# Reading a nanobody interface with an Orf172 domain protein

The target is a bacteriophage T5 Orf172 DNA-binding domain-containing protein from Gammaproteobacteria: MAGKSPKGPGYIYIFVNETNPNEVKIGLSINPVARRKQLHSTGTAKPMYIHSVWEVPNMKEAETIAHEVMKGHRVNPKREFFHLVPEEAALDLETPHQHFGGHDLADEYIYTIAGLIEDAWEYCDIDYTQVKGNTYY

The starting binder is a nanobody (VHH) of 118 residues: EVQLVESGGGLVQPGGSLTLSCAASGFTFSNYRLAWYRQAPGKKRELVAGVYGLGLTIYMDSVKGRFTISRDNAKNSVYLQMNSLRAEDTAVYYCAAINIKDSNERYWGQGTLVTVSS

This is the structural model for those sequences.
Amino acid sequence: MAGKSPKGPGYIYIFVNETNPNEVKIGLSINPVARRKQLHSTGTAKPMYIHSVWEVPNMKEAETIAHEVMKGHRVNPKREFFHLVPEEAALDLETPHQHFGGHDLADEYIYTIAGLIEDAWEYCDIDYTQVKGNTYY
Amino acid sequence: EVQLVESGGGLVQPGGSLTLSCAASGFTFSNYRLAWYRQAPGKKRELVAGVYGLGLTIYMDSVKGRFTISRDNAKNSVYLQMNSLRAEDTAVYYCAAINIKDSNERYWGQGTLVTVSS
Repeated sequence: MAGKSPKGPGYIYIFVNETNPNEVKIGLSINPVARRKQLHSTGTAKPMYIHSVWEVPNMKEAETIAHEVMKGHRVNPKREFFHLVPEEAALDLETPHQHFGGHDLADEYIYTIAGLIEDAWEYCDIDYTQVKGNTYY
Repeated sequence: EVQLVESGGGLVQPGGSLTLSCAASGFTFSNYRLAWYRQAPGKKRELVAGVYGLGLTIYMDSVKGRFTISRDNAKNSVYLQMNSLRAEDTAVYYCAAINIKDSNERYWGQGTLVTVSS
């Protein structure tokens, strides 16, 4: 029910686990801000922040392609969570003082994944627009 | 003014090799992901290979093991080494630079033609 999405317009998001930067959620919502709050408020919630958001004309179609790009990174086939790097390499991502020009290493990997998803959407002729935080609503 | 200038295209026999180069100027190179795309007649432009700020590389499945992308930040340049070329690799190859934080900001070169004839 709540995990089923309409085939209409809305957003694709990347949320990042605030306490495990190797873990991201890639999903769809008509309101990413509300979705993040919902994830924080459940008993098994992971504290997440919004990293990337795209407006798309068909949320399910865009999400399906994004998940296919990331299928080798999926943590659990029944959940929409992915790891940036293999578990054995995650140590460097969890070191908070590692920064490169104002970005940490996890941030650079997330931008890489965002680019891969965008390139896949372009290959599949999927329209998308990256949006800033003040326009998510 | 942003410029991306591709070079190195040409006619090559199947099984041959070719190196494409792309010289970039007019932007802070480290803020952009670099990629090679290609477009064959009557087909959509497709990603061939990408290289990101951390030196991570990606390849489309059909070129893995044959093509190698690299970037030289000191020379503001990106390269595509193409080995074991096949007729289906025939296309116009485009260098692209995409702002890491704003994918609406993209730049393209004019393209360089690679023809693999048998």

Numbering runs sequentially along each chain and follows no antibody scheme. The site centers on a helical stretch of the target, where Tyr109, Tyr111, Thr112, Gly115 and Leu116 offer packing surface among the acidic Glu108, Glu118, Asp119 and Glu122. Target loops on either side contribute His103, Tyr128, Gln130 and Lys132.

The nanobody lays CDR2 against the helical surface, while CDR3 reaches toward the loops. Its Arg33, in CDR1, forms salt bridges with target Glu118 and Asp119. All structures here are modeled, and every statement about binding is a prediction computed from the modeled interface, not a measurement.

Each step mutates the current lead, the highest-ranked binder so far.

## Step 1: Leu56Thr

Leu56Thr, in CDR2, improves predicted binding over the starting design. Leucine rests against target Tyr109, whereas the shorter threonine meets Thr112. Elsewhere, binder Tyr37 switches its hydrogen bond from target Asp119 to Glu122, and binder Ile58 and Asp102 gain packing against target Asp119 and Lys132, respectively. The benefit may therefore come partly from small adjustments across the interface. This variant becomes the current lead.

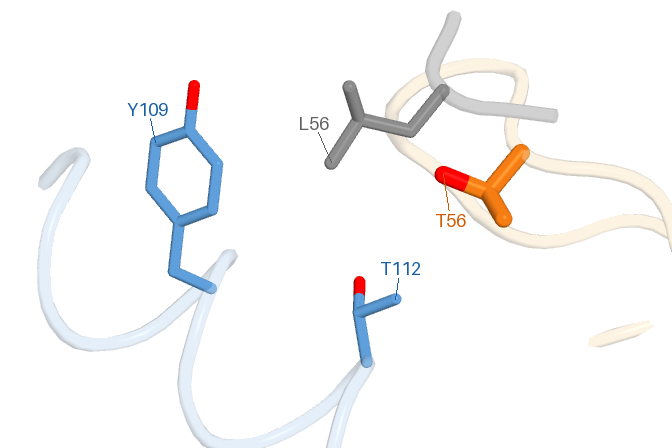
Leu56Thr, with the old side chain in gray, the new one in orange, and target Tyr109 and Thr112 in blue. Throughout, dashed lines are the polar contacts of just the one model drawn; the text counts only contacts that most of the models share.

## Step 2: Ser103Asn

With Ser103Asn, in CDR3, computed binding goes down sharply. Serine hydrogen-bonds to target Glu118 and Gln130 through its hydroxyl, and to Gln130 through its backbone. Asparagine loses these bonds and merely lies against Glu118, while the contacts gained elsewhere in step 1 disappear. Although it is polar too, the longer amide apparently cannot reproduce the hydroxyl's geometry. Serine stays.

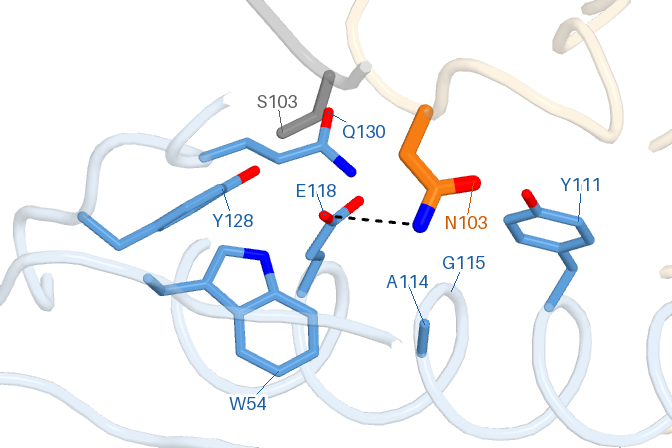
Ser103Asn among target residues including Glu118, Tyr128 and Gln130.

## Step 3: Ser103Gly

Ser103Gly ranks lower than the current lead. Glycine preserves the backbone bond to target Gln130 but has no side chain to bond with Glu118 or Gln130. Binder Tyr52 also loses its packing against target Gly115 and Leu116. A new salt bridge from binder Arg106 to target Asp119 seems insufficient to compensate, and the mutation is dropped.

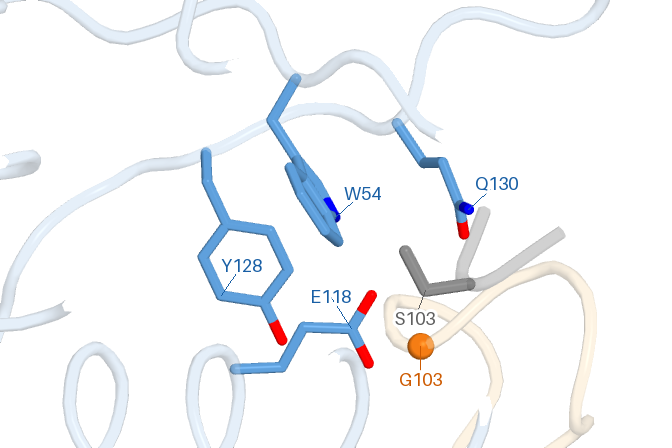
Ser103Gly with target Trp54, Glu118, Tyr128 and Gln130.

## Step 4: Lys101Gln

Lys101Gln leaves predicted binding essentially unchanged. In the current lead, this CDR3 lysine lies against target His103 and Tyr111. Glutamine keeps the Tyr111 contact and hydrogen-bonds to His103, which suggests that a positive charge is dispensable here. With no clear gain, the lead keeps lysine.

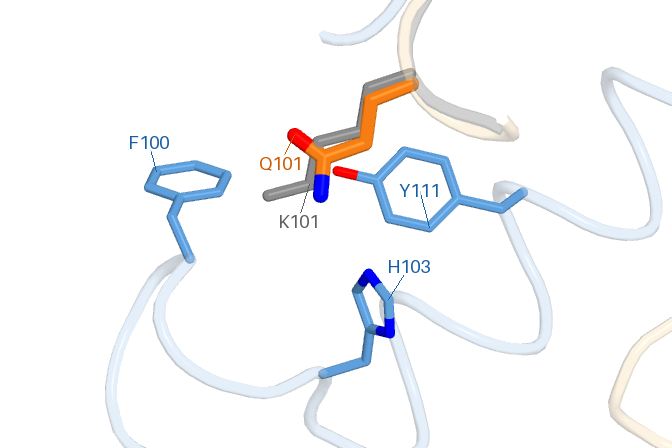
Lys101Gln beside target Phe100, His103 and Tyr111.

## Step 5: Tyr52Asn

Tyr52Asn, in CDR2, greatly reduces predicted binding. The tyrosine covers target Thr112, Gly115 and Leu116 and hydrogen-bonds to Asp119. Asparagine offers only a hydrogen bond to Thr112. A glycine in a helix leaves a shallow hollow that suits an aromatic ring, and a small amide probably cannot fill it. Tyrosine is retained.

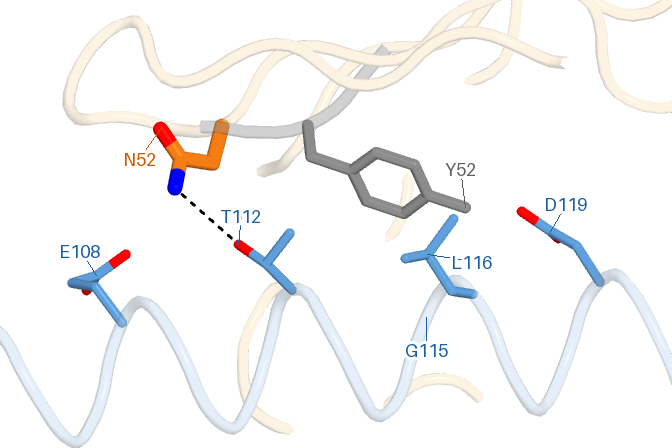
Tyr52Asn facing target Glu108, Thr112, Gly115, Leu116 and Asp119.

## Step 6: Ile58His

With Ile58His, also in CDR2, computed binding goes up. Isoleucine touches target Leu116 and Asp119; histidine keeps Leu116 and exchanges Asp119 for Tyr123. Binder Leu47, in the framework, now meets Tyr123 as well. In addition, binder Tyr37 packs against target Glu122, and binder Tyr52 hydrogen-bonds to the backbone of target Gly115. A closer fit along this helix plausibly accounts for the gain. The current lead now carries Leu56Thr + Ile58His.

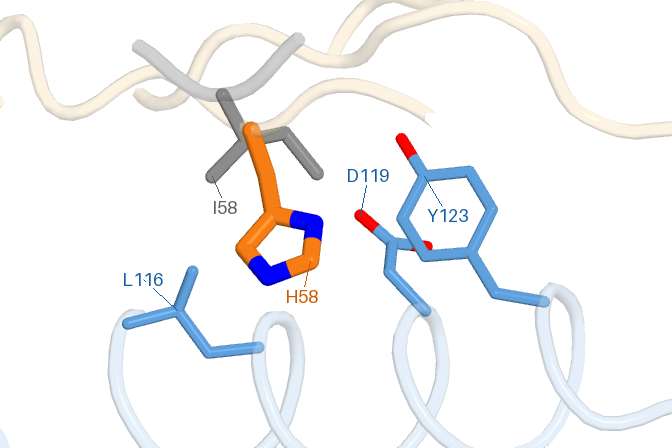
Ile58His with target Leu116, Asp119 and Tyr123.

## Step 7: Ser103Tyr

Ser103Tyr ranks far lower than the new lead. The ring lies against target Glu118, Tyr128 and Gln130, and the backbone bond to Gln130 survives, but serine's side-chain hydrogen bonds are gone. Tyrosine carries its hydroxyl much farther from the backbone, presumably too far to serve the same partners. It is not carried forward.

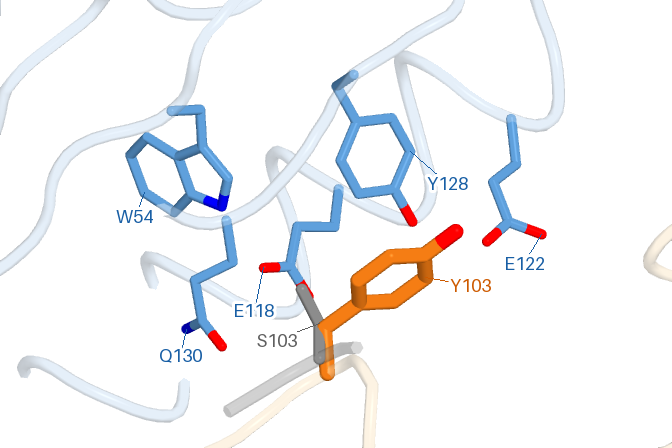
Ser103Tyr with target Trp54, Glu118, Glu122, Tyr128 and Gln130.

## Step 8: Ser103Asp

For Ser103Asp, predicted binding is strongly reduced. Aspartate keeps the backbone bond to target Gln130 and adds a hydrogen bond to Tyr128, but it places a negative charge near Glu118 and Glu122. A carboxylate cannot donate a hydrogen bond as serine does, so repulsion likely compounds the loss of the hydroxyl. The lead stands.

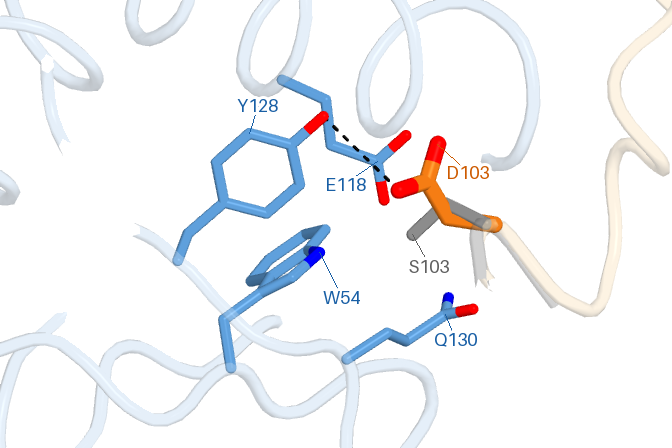
Ser103Asp near target Trp54, Glu118, Tyr128 and Gln130.

## Step 9: Lys101Tyr

Lys101Tyr ranks about level with the current lead, in which lysine now touches only target Tyr111. Tyrosine extends the packing to target His103 and Glu108 and hydrogen-bonds to the latter. The contacts do not explain why this brings no gain, a reminder that a busier interface need not rank higher. Lysine remains.

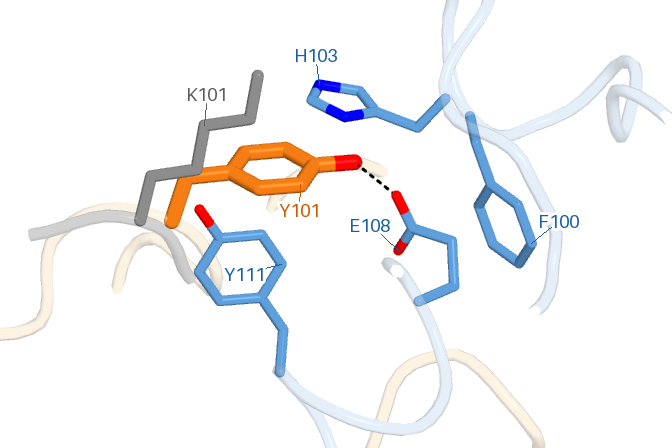
Lys101Tyr alongside target Phe100, His103, Glu108 and Tyr111.

## Step 10: His58Met

After His58Met, computed binding is about the same. Methionine holds on to target Leu116 but contacts Asp119 in place of Tyr123, and the contacts gained elsewhere in step 6 are lost. In return, binder Tyr52 packs against target Asp119, and the backbone of binder Gly53 hydrogen-bonds to target Thr112. These changes may offset one another. Since methionine touches the same residues as isoleucine did, direct partners alone do not explain the ranking here. Histidine is kept.

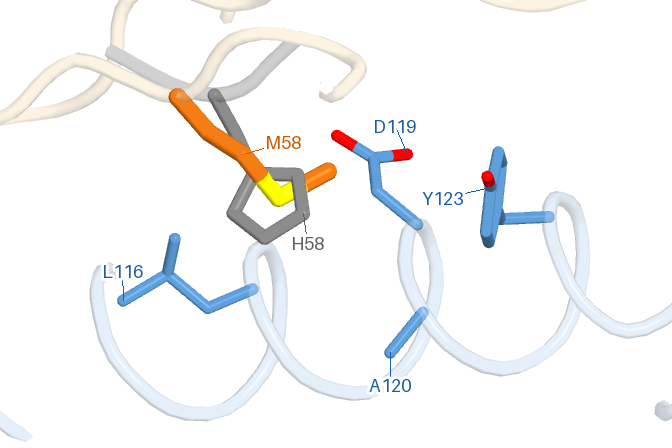
His58Met with target Leu116, Asp119, Ala120 and Tyr123.

## Step 11: Ile100Ala

Predicted binding with Ile100Ala, in CDR3, is effectively unchanged. Isoleucine leans on target Tyr111, while alanine touches target Phe100. The salt bridge between binder Asp102 and target Lys132 also disappears. Neither the larger side chain nor that ion pair appears essential, though the lead keeps isoleucine.

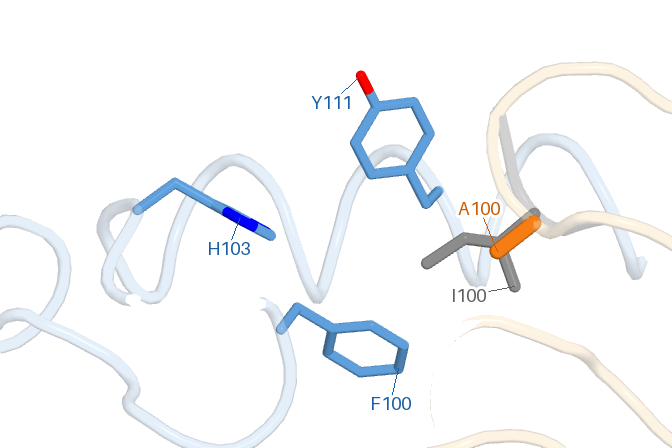
Ile100Ala near target Phe100, His103 and Tyr111.

## Step 12: Leu54Lys

Leu54Lys, in CDR2, sends computed binding down steeply. Leucine sits against target Glu108 and Tyr109. Lysine gives up Tyr109, stays against Glu108 with an added bond from its backbone, and hydrogen-bonds to the backbone of target His103. The whole pose shifts: binder Tyr37 moves from target Glu122 to Asp119, and binder Leu47 leaves target Tyr123. Despite the nearby acid, no salt bridge forms at this position, and hydrophobic packing may be what keeps the loop seated. Leucine stays.

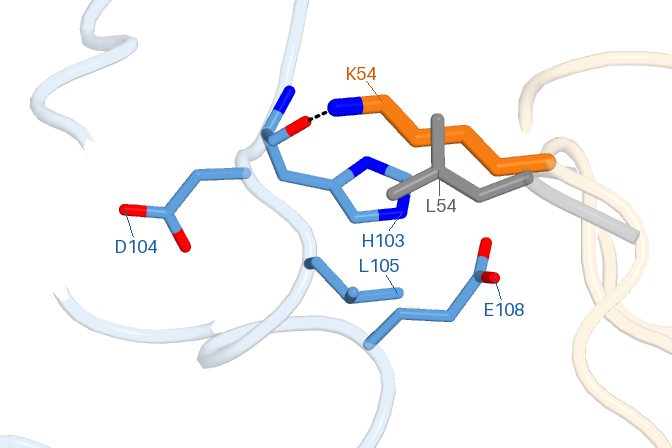
Leu54Lys, with the old binder laid onto the new pose, near target His103, Asp104, Leu105 and Glu108.

## Step 13: Ile100Val

Ile100Val makes little difference to predicted binding. Valine, shorter by one carbon, preserves isoleucine's contact with target Tyr111 and adds target Phe100. Together with the alanine result, this suggests a position that accepts aliphatic side chains of several sizes. The lead is unaltered.

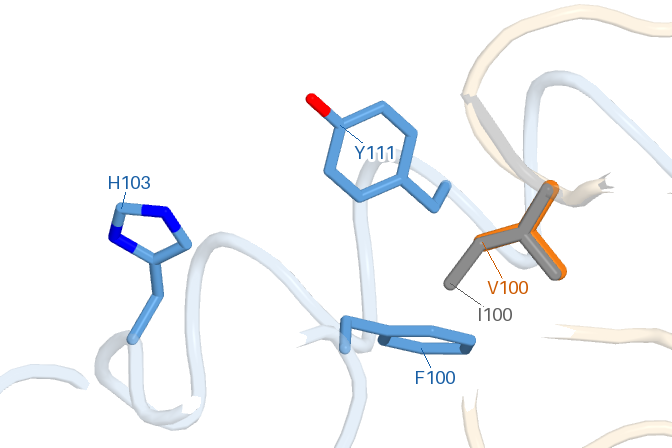
Ile100Val beside target Phe100, His103 and Tyr111.

## Step 14: Asp102Lys

Asp102Lys, a charge reversal in CDR3, ranks about the same as the current lead. Aspartate packs and forms a salt bridge with target Lys132, whereas lysine only grazes target Gln130. Binder Asn104 loses its hydrogen bond to the Gln130 backbone, while binder Lys101 gains a backbone bond to that residue. The salt bridge probably contributes little, as is common where water competes for both charges. Aspartate is retained.

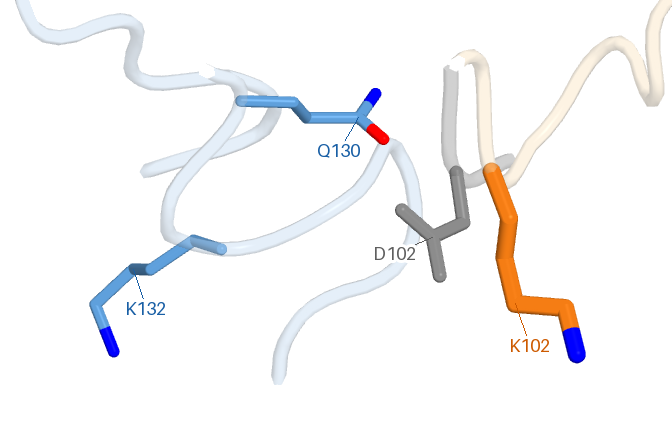
Asp102Lys with target Gln130 and Lys132.

## Step 15: Ser103Phe

Ser103Phe reduces predicted binding by a wide margin. Phenylalanine rests on target Glu118 and Tyr128 and maintains the backbone bond to Gln130, but its ring cannot replace serine's hydrogen bonds to Glu118 and Gln130. As with tyrosine, aromatic packing seems a poor substitute, and the variant is set aside.

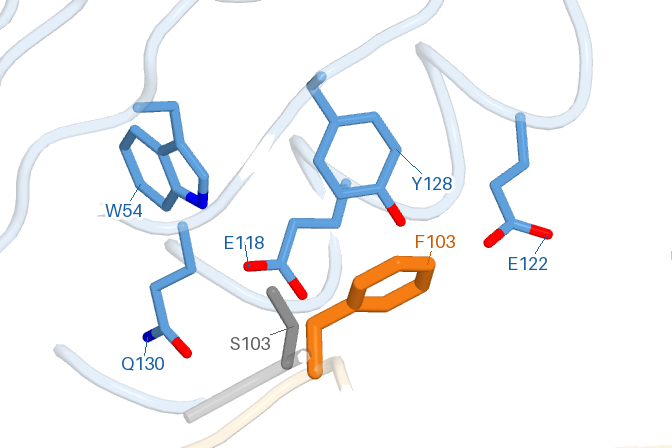
Ser103Phe among target Trp54, Glu118, Glu122, Tyr128 and Gln130.

## Step 16: Ser103Arg

With Ser103Arg, computed binding goes down. Arginine trades serine's side-chain bonds for salt bridges to target Glu118, Asp119 and Glu122 and a hydrogen bond to Tyr128. Meanwhile, binder Asn104 loses its bond to the target Gln130 backbone, and binder Arg106 loses its own to Tyr128. Favorable charge may explain why arginine costs less than the aromatic residues, but the lead keeps serine.

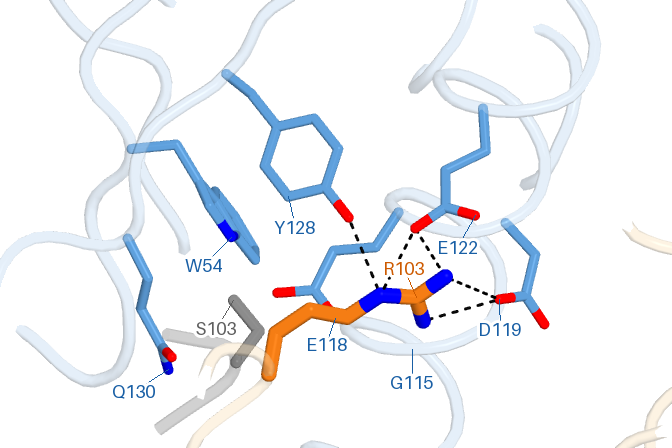
Ser103Arg with target residues including Glu118, Asp119, Glu122, Tyr128 and Gln130.

## Step 17: Asn104Pro

Asn104Pro, in CDR3, ranks far lower, and the variant cannot be placed reliably on the target. Asparagine hydrogen-bonds to the backbone of target Gln130. Proline has no hydrogen-bond donor and restricts the backbone, so it may distort the loop, although its contacts are too uncertain to confirm this. Asparagine stays.

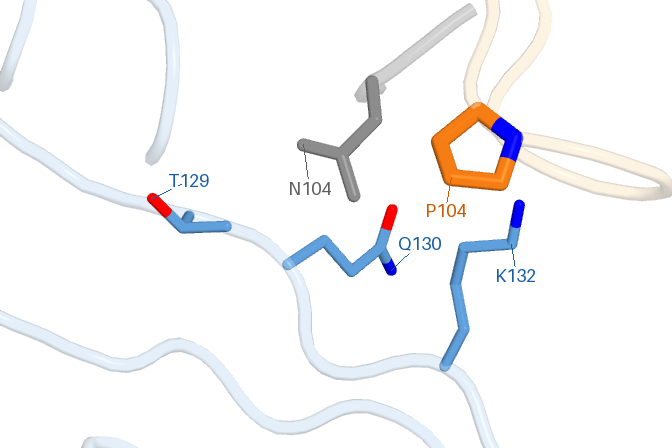
Asn104Pro, laid onto the earlier design's pose, with target Thr129, Gln130 and Lys132.

## The resulting design and what the target favors

The best design overall carries Leu56Thr + Ile58His. It ranks far higher than the start, and its interface is predicted with moderate confidence.

Its sequence is: EVQLVESGGGLVQPGGSLTLSCAASGFTFSNYRLAWYRQAPGKKRELVAGVYGLGTTHYMDSVKGRFTISRDNAKNSVYLQMNSLRAEDTAVYYCAAINIKDSNERYWGQGTLVTVSS

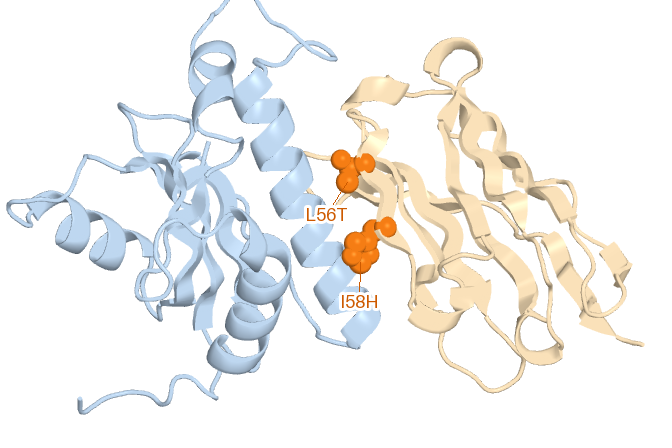
The whole final complex, with the target in pale blue, the binder in pale orange, and the side chains changed by Leu56Thr + Ile58His as orange spheres.

Along the target's helical surface, the predictions favor close packing by CDR2: aromatic Tyr52 over target Thr112, Gly115 and Leu116, and hydrophobic Leu54 against target Glu108 and Tyr109. They prefer threonine to leucine at binder position 56, and histidine to isoleucine at 58, where methionine does about as well as histidine.

In CDR3, they favor the small hydroxyl side chain of Ser103, bridging target Glu118 and Gln130, with binder Asn104 bonding to the Gln130 backbone. Binder positions 100, 101 and 102 tolerate the substitutions tried. Binder Arg33, Lys44 and Arg106 pair with the target's acidic residues in the model, though no mutation tests their importance.

The predictions argue against shrinking binder Tyr52 to a small amide, putting lysine at 54 or proline at 104, and replacing Ser103, where every alternative tried ranks lower, even one whose charge complements the target.